A tyrosine on a short helix of ribosomal protein bL9 from *Methylorubrum extorquens* offered a binder a flat aromatic face to lean against. A phenylalanine lay one turn away, and arginines and lysines were scattered across the surrounding site.

The target sequence: MEVILLERVAKLGQMGETVNVRPGYARNFLLARGKALRATENNKKHFEAQRAQLEARNLERRNEAQTVAEKLDGQSFVLIRQSGETGVLYGSVSTRDLAEVVTKEGFSVERGQFVLNQPIKTLGLHTVPVTLHPEVEVKVTVNIARSPEEAERQARGESVTEREQFNLDDLGLEVGQALADAGEGADDRG

The starting design, a 65-residue helical minibinder: SVIEYFEENKDDLLGGLDDEALNRFFNNFLDEIEADGDDGTPEEWVERFYRLMGEFMPEYLIDDQ

Here is the predicted structure of the unmutated complex.
């Protein structure tokens, strides 16, 4: 199915481009959400008549998103969760959980803006892309730990699990002294 | 439920494709719905599904020549 994009769609095309897509994608997303029109002659004329308005609104939205991006990019957010001995969470961290913690810190985000293709199921530092606008993406760090003290240690790069310690030992030829340094912290295994 | 909607409409959502990577993506997405408590509407989740597929597997959305 051939469609005309009304906005940039990542990995697909820019506003005004005509692209060939699978019908399910067009019907269920691009057309249904007003991101594209079917590439008919009437719709091409309709797009060109509204092009300047669409470009102006896109620029306005992009600039608003960029303002948020400058404050949000590279930020770290702590979530306290319970886990087993290997660092596997008893539950998981969803985009709802991420949106809640980021919003509580004063950032206006929706759960749909997090680029996360499966829930987070482990302790540690996780980098999650956040799409604020089709042309504006930032990355945040999600620090999942059993306690605030553990979160602080993880932010410094210290090991927090026996599995994490074991992996450092396996790589010890590269890191030399990590075991001695890791042993000095308040190491609390769950 | 949103999970039931996705399971009932899998062939339409995947364009009739049966690919190991695509099925893993689909199952991972069901895990996200479940972790979120199967909350919201099918329309909201379909939008997110295709947004994520566009990010991670765009080749399955494009009809190339």
């Amino acid at each position: 199915m051939e469609v005309i994009l009304l906005e940039r769609v990542a990995k697909l095309g820019q506003m005004g481009e005509t692209v060939n897509v699978r019908p399910g994608y067009a019907r269920n997303f691009l057309l249904a959400r007003g991101k594209a029109l079917r590439a008919t002659e009437n719709n091409k004329k309709h797009f060109e008549a509204q092009r300047a308005q669409l470009e102006a609104r896109n620029l306005e939205r992009r600039n608003e998103a960029q303002t948020v991006a400058e404050k949000l990019d590279g930020q770290s957010f702590v979530l306290i969760r319970q886990s087993g001995e290997t660092g596997v969470l008893y539950g998981s961290v969803s985009t709802r959980d991420l949106a809640e913690v980021v919003t509580k810190e004063g950032f206006s985000v929706e759960r749909g803006q997090f680029v996360l293709n499966q829930p987070i199921k482990t302790l540690g530092l996780h980098t999650v892309p956040v799409t604020l606008h089709p042309e504006v993406e930032v990355k945040v760090t999600v620090n999942i730990a059993r306690s605030p003290e553990e979160a602080e240690r993880q932010a410094r790069g210290e090991s927090v699990t026996e599995r994490e310690q074991f992996n450092l030992d396996d790589l010890g030829l590269e890191v030399g002294q990590a075991l001695a340094d890791a042993g000095e912290g308040a190491d609390d295994r769950g | 439920s949103v999970i039931e909607y996705f399971e009932e409409n899998k062939d339409d959502l995947l364009g009739g494709l049966d690919d190991e990577a695509l099925n893993r993506f689909f199952n991972n997405f069901l895990d996200e719905i479940e972790a979120d408590g199967d909350d919201g509407t099918p329309e909201e989740w379909v939008e997110r599904f295709y947004r994520l597929m566009g990010e991670f597997m765009p080749e399955y959305l494009i009809d190339d020549q």

Each variant was made from the current lead, the best design up to that point. All structures here were predicted, and every verdict on binding was computed from them rather than measured.

The first edit, P58K, fell in the binder's tail just beyond helix 3, where the proline rested against target K11. Predicted affinity decreased sharply. The variant could not be placed on the target with any confidence, so there were no new contacts to read. A lysine may have repelled K11, and losing the rigid proline may have loosened the tail.

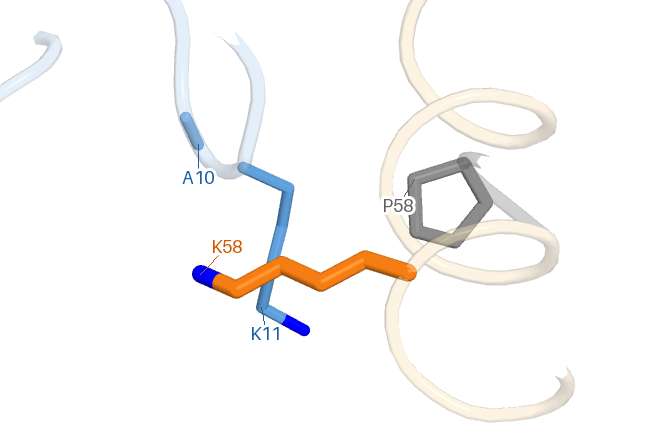
P58K laid onto the earlier design's pose near target A10 and K11, with the old side chain in gray, the new one in orange and target residues in blue. Here and below, any dashes link polar atoms that lie close in one sampled model; a bond that most other predictions lack is treated as absent in the text.

E55Y changed a helix 3 glutamate that touched target V115, hydrogen-bonded to K11 through its backbone and sat close to another acid, target E137. This variant outperformed the start in silico and became the current lead. The tyrosine kept both contacts, and it also lay against E137 and hydrogen-bonded to it. The likely gain came from exchanging a repulsion between like charges for a ring that could pack and a hydroxyl that could donate a bond.

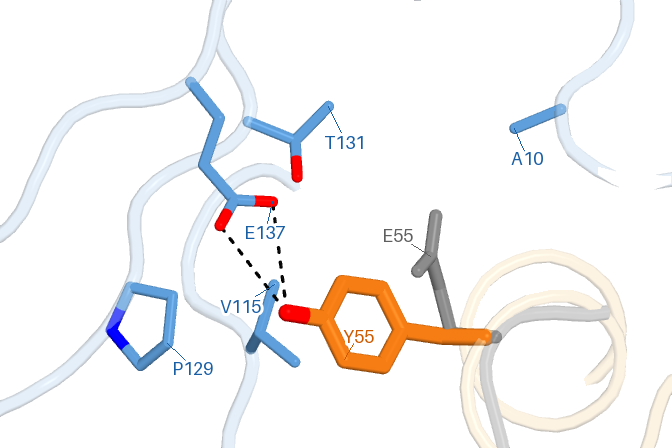
E55Y beside target V115, P129, T131 and E137.

Near the beginning of helix 3, E44D shortened an acid that formed a salt bridge with target R111. Predicted affinity held about level, and the edit was not kept. The aspartate paired with target R33 instead, so one salt bridge apparently stood in for another.

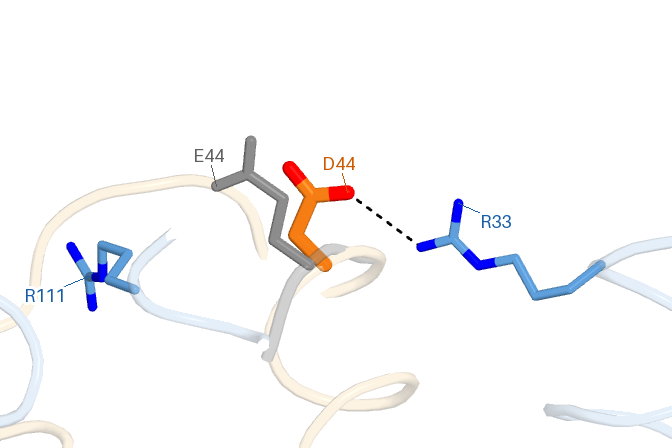
E44D with target R33 and R111.

The next variant combined Y50M and Y55T on helix 3. Binder Y50 nestled against target Y25, the tyrosine on the short helix, along with its neighbors N28 and F29, while binder Y55 covered target V115 and E137. The pair underperformed the current lead by a wide margin in silico. Methionine still reached Y25 and F29 but not N28, and threonine retained only the backbone bond to K11. Binder D36 also lost a salt bridge to target R96. Thinner packing at both patches was the probable cause, though the cost could not be divided between the edits.

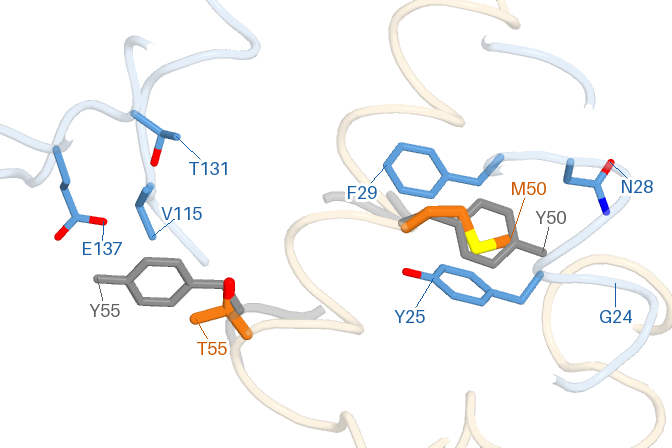
Y50M and Y55T with target Y25, N28, F29, V115 and E137.

D36E and D39K altered two acids at the end of helix 2 and in the following loop. Both formed salt bridges with target R96, and D36 had another with R111. The result was a computed tie, which left the current lead in place. E36 kept the bridge to R111 and hydrogen-bonded to target T95, while K39 found no lasting partner. New hydrogen bonds from binder N28 to target Q118 and from binder E32 to the T95 backbone may have offset the lost bridges to R96.

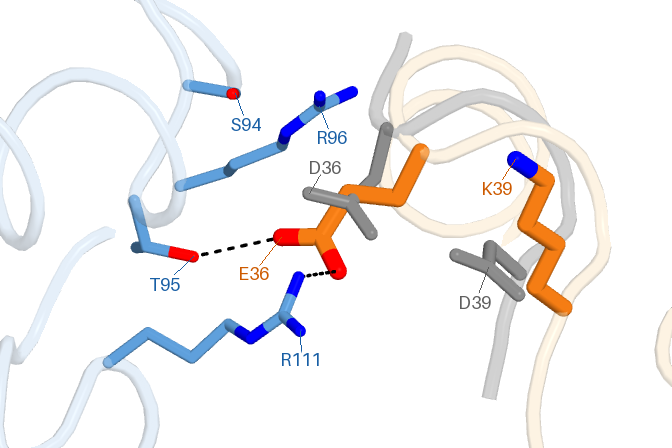
D36E and D39K near target S94, T95, R96 and R111.

D12L came together with Y60Q. On helix 1, D12 made a salt bridge with target R27 and a hydrogen bond with target N28, whereas Y60 in the tail only grazed target R22. Predicted affinity decreased. Leucine merely brushed N28, and Q60 bonded to R22 through its backbone. Losing the aspartate's two polar interactions seemed the likelier explanation, although neither edit was tried alone.

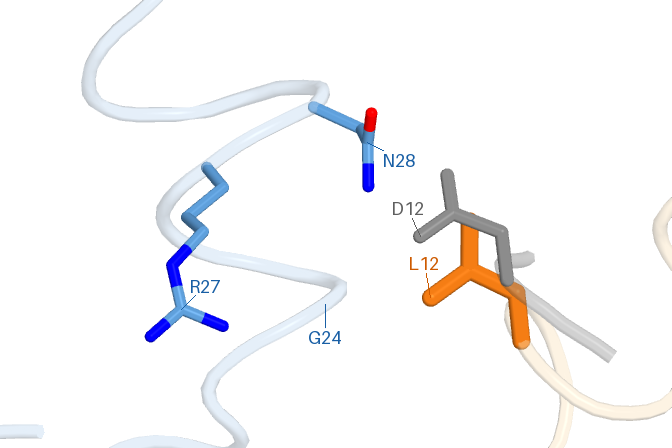
D12L beside target G24, R27 and N28.

Glutamine then went into two positions, through D39Q and Y50Q. The aspartate had paired with target R96, and the tyrosine had spanned target Y25, N28 and F29. In silico, this variant underperformed the current lead. Q39 held no stable contact, Q50 reached only Y25, and the bridge from binder D12 to target R27 disappeared. Both replacements for Y50 had covered less of the target helix, suggesting that a broad ring suited it, but each had come with a second edit.

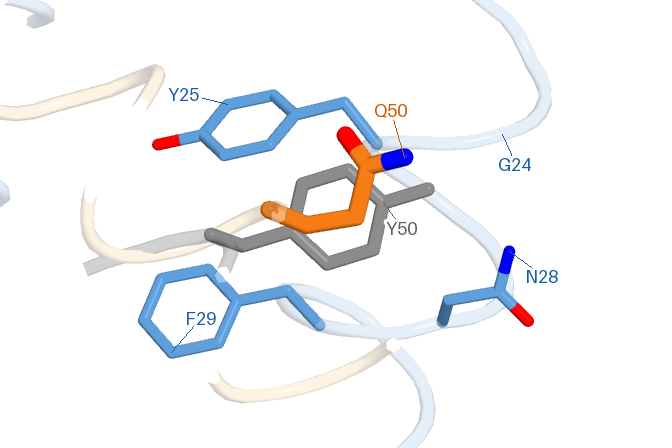
Y50Q facing target G24, Y25, N28 and F29.

In the tail, L61R was paired with Q65M. L61 leaned on target Y25 and shared a backbone-to-backbone hydrogen bond with R22, while Q65 scarcely met target N20. Predicted affinity was essentially unchanged, and neither edit was carried forward. Arginine preserved both of the leucine's contacts and added bonds to the backbone of target A10 and K11, and methionine settled on nothing. The cost of ordering a long, flexible side chain may have canceled the benefit of those bonds.

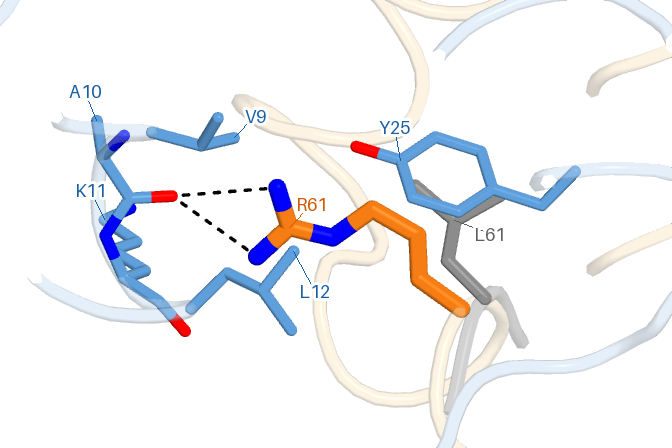
L61R among target A10, K11, L12 and Y25.

D63E lengthened a tail residue that lay along target N20, V21 and R22, with its backbone bonded to that of N20. The variant matched the current lead in silico and was set aside. Glutamate lost touch with R22 but kept the bond between backbones and the packing on N20 and V21. The hold here probably depended more on the main chain than on the length of the acid.

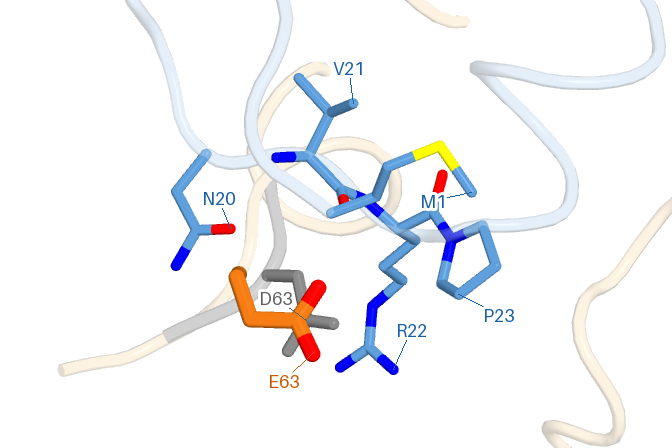
D63E alongside target N20, V21 and R22.

L61E put an acid in place of the leucine that rested on target Y25 and bonded to the R22 backbone. This time predicted affinity decreased. Both contacts survived, so they did not explain the result. Elsewhere, binder D36 lost its bridge to target R96 and binder R51 came away from target F29, though other contacts formed. Since arginine had been tolerated here, a carboxylate may simply have been a poorer neighbor for the aromatic ring.

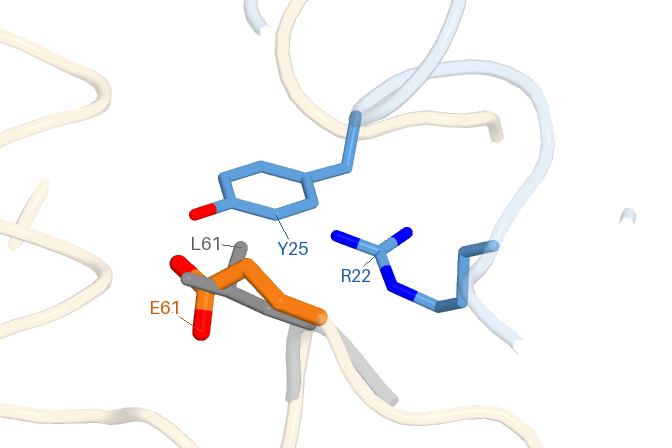
L61E next to target R22 and Y25.

D31E and E47D lengthened one acid and shortened another. D31 on helix 2 just skimmed target P119, and E47 on helix 3 pressed against target F29 and R33, forming a salt bridge with the latter. Predicted affinity increased, and both edits joined Y55 in the current lead. E31 made only glancing contact with target P119 and K121, while D47 stayed on F29 without the bridge. Binder Y50 gained a hydrogen bond to target N28, hinting that helix 3 sat more comfortably, but the contacts gave no clear explanation.

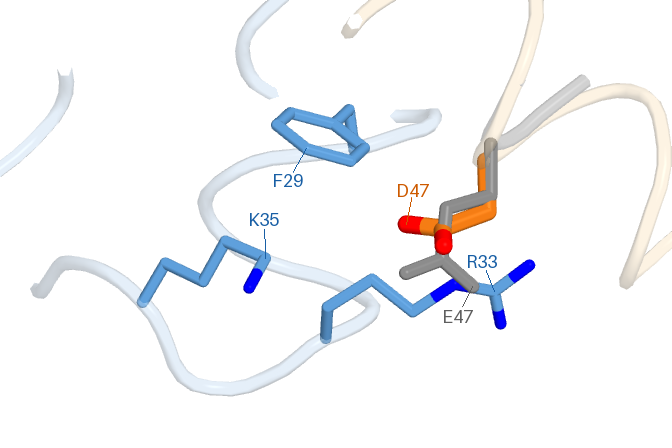
E47D with target F29, R33 and K35.

One position along helix 3, R48I replaced an arginine that hydrogen-bonded to the target backbone at R111, G112, F114 and L116. The variant outperformed the current lead in silico and took its place. Isoleucine gave up all those bonds and simply sat against G112, while binder E32 gained contacts with target S94 and T95. Burying a charge means stripping away its water, which hydrogen bonds do not always repay. A compact hydrophobic residue may have avoided that cost and let helix 2 settle closer.

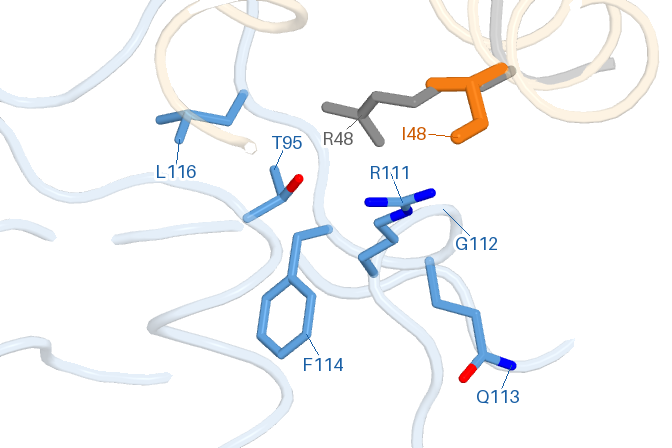
R48I near target R111, G112, F114 and L116.

On helix 2, E31D restored the original aspartate and D36N removed a charge. In the current lead, E31 touched target P119 and paired with K121, and D36 combined a salt bridge to target R111 with hydrogen bonds to S94, T95 and R96. Together the edits increased predicted affinity, and both were kept. D31 retained only P119. N36 hydrogen-bonded to T95, R111 and the R96 backbone, and the backbone of binder A35 gained a bond to S94. An amide can both donate and accept hydrogen bonds, which may have suited this polar patch, although its contribution was not isolated.

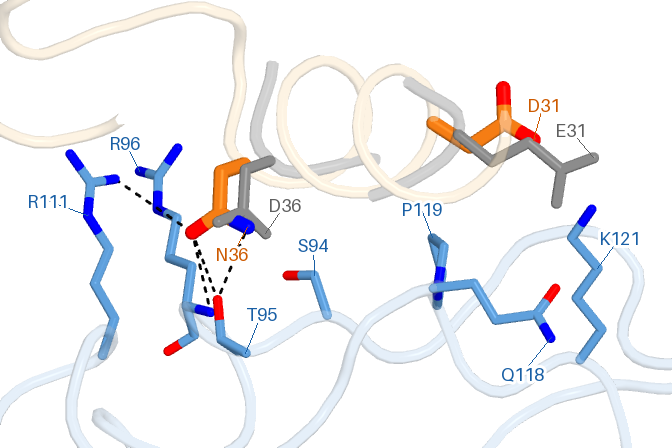
D36N and E31D with target S94, T95, R96, R111, P119 and K121.

N28R and L61Y introduced two larger side chains. The binder's N28, on helix 2, lay against target Q118, and L61 still met target Y25 and R22. A steep decrease in predicted affinity followed. No reliable bound arrangement emerged, leaving the cause uncertain. Crowding at either position was plausible, as was repulsion between the new arginine and a site already rich in positive charge.

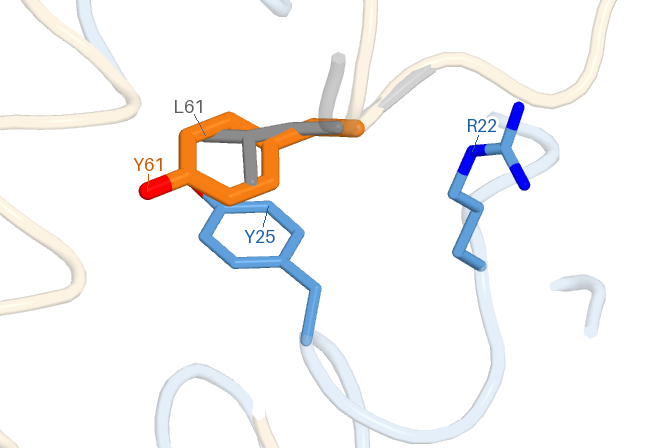
L61Y beside target R22 and Y25.

D39K was then tried alone, at a loop aspartate that now held target R111 through both a salt bridge and a backbone hydrogen bond. It underperformed in silico and was dropped. Lysine kept only the backbone bond and brought a positive charge near the arginine. The same edit had been tolerated alongside D36E, when position 36 still offered R111 an acid. With neutral N36 there, the charge on D39 probably mattered more.

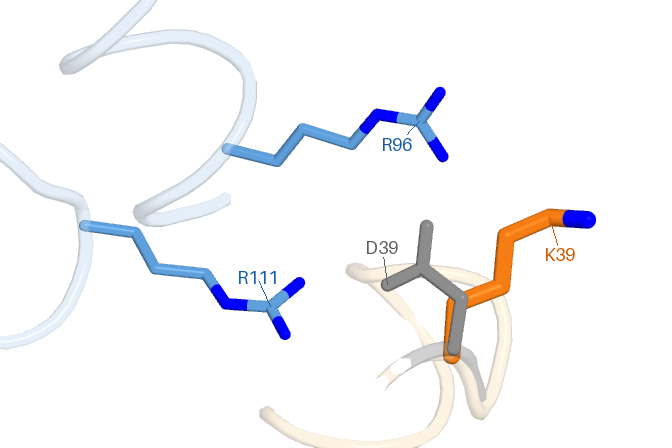
D39K with target R96 and R111.

The best design overall was the variant produced by E31D and D36N, which far outperformed the start in silico. With position 31 back at aspartate, its net edits were D36N, E47D, R48I and E55Y.

Its sequence: SVIEYFEENKDDLLGGLDDEALNRFFNNFLDEIEANGDDGTPEEWVDIFYRLMGYFMPEYLIDDQ

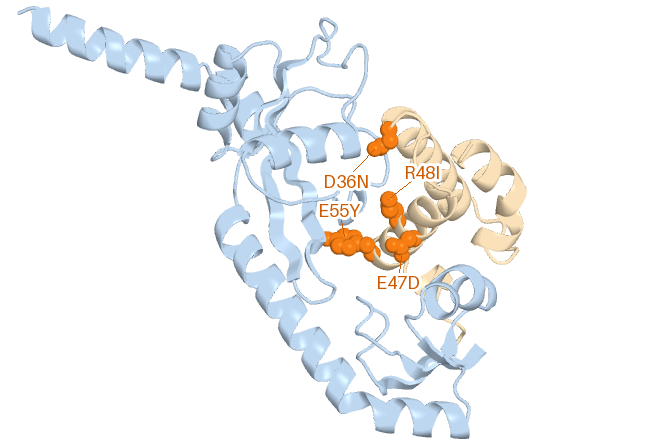
The whole final complex, with the target in pale blue, the binder in pale orange and side chains that differ from the start as orange spheres.

Against this target, the predictions favored a helix 3 that presented aromatic and hydrophobic side chains. Binder Y50 covered target Y25, N28 and F29, Y55 met V115 and E137, and a compact I48 sat on G112. Single edits supported the choices at 55 and 48, while the cases for Y50 and for a short acid at 47 rested on paired edits. Binder L52 and F56 added packing around target V115 and N117 but were never varied.

Around that core, the predictions favored acids facing the target's arginines, with binder D12 at R27 and D39 at R111, and a hydrogen-bonding residue such as asparagine at 36. The tail did best with proline at 58, leucine or arginine at 61, and its backbone paired with target N20 and R22. Either acid served at binder positions 44 and 63. The predictions argued against placing like charges beside target K11 or E137, or beside R111 when position 36 was neutral. They also disfavored an acid at 61, smaller replacements for both helix 3 tyrosines, and arginine at 28 combined with tyrosine at 61.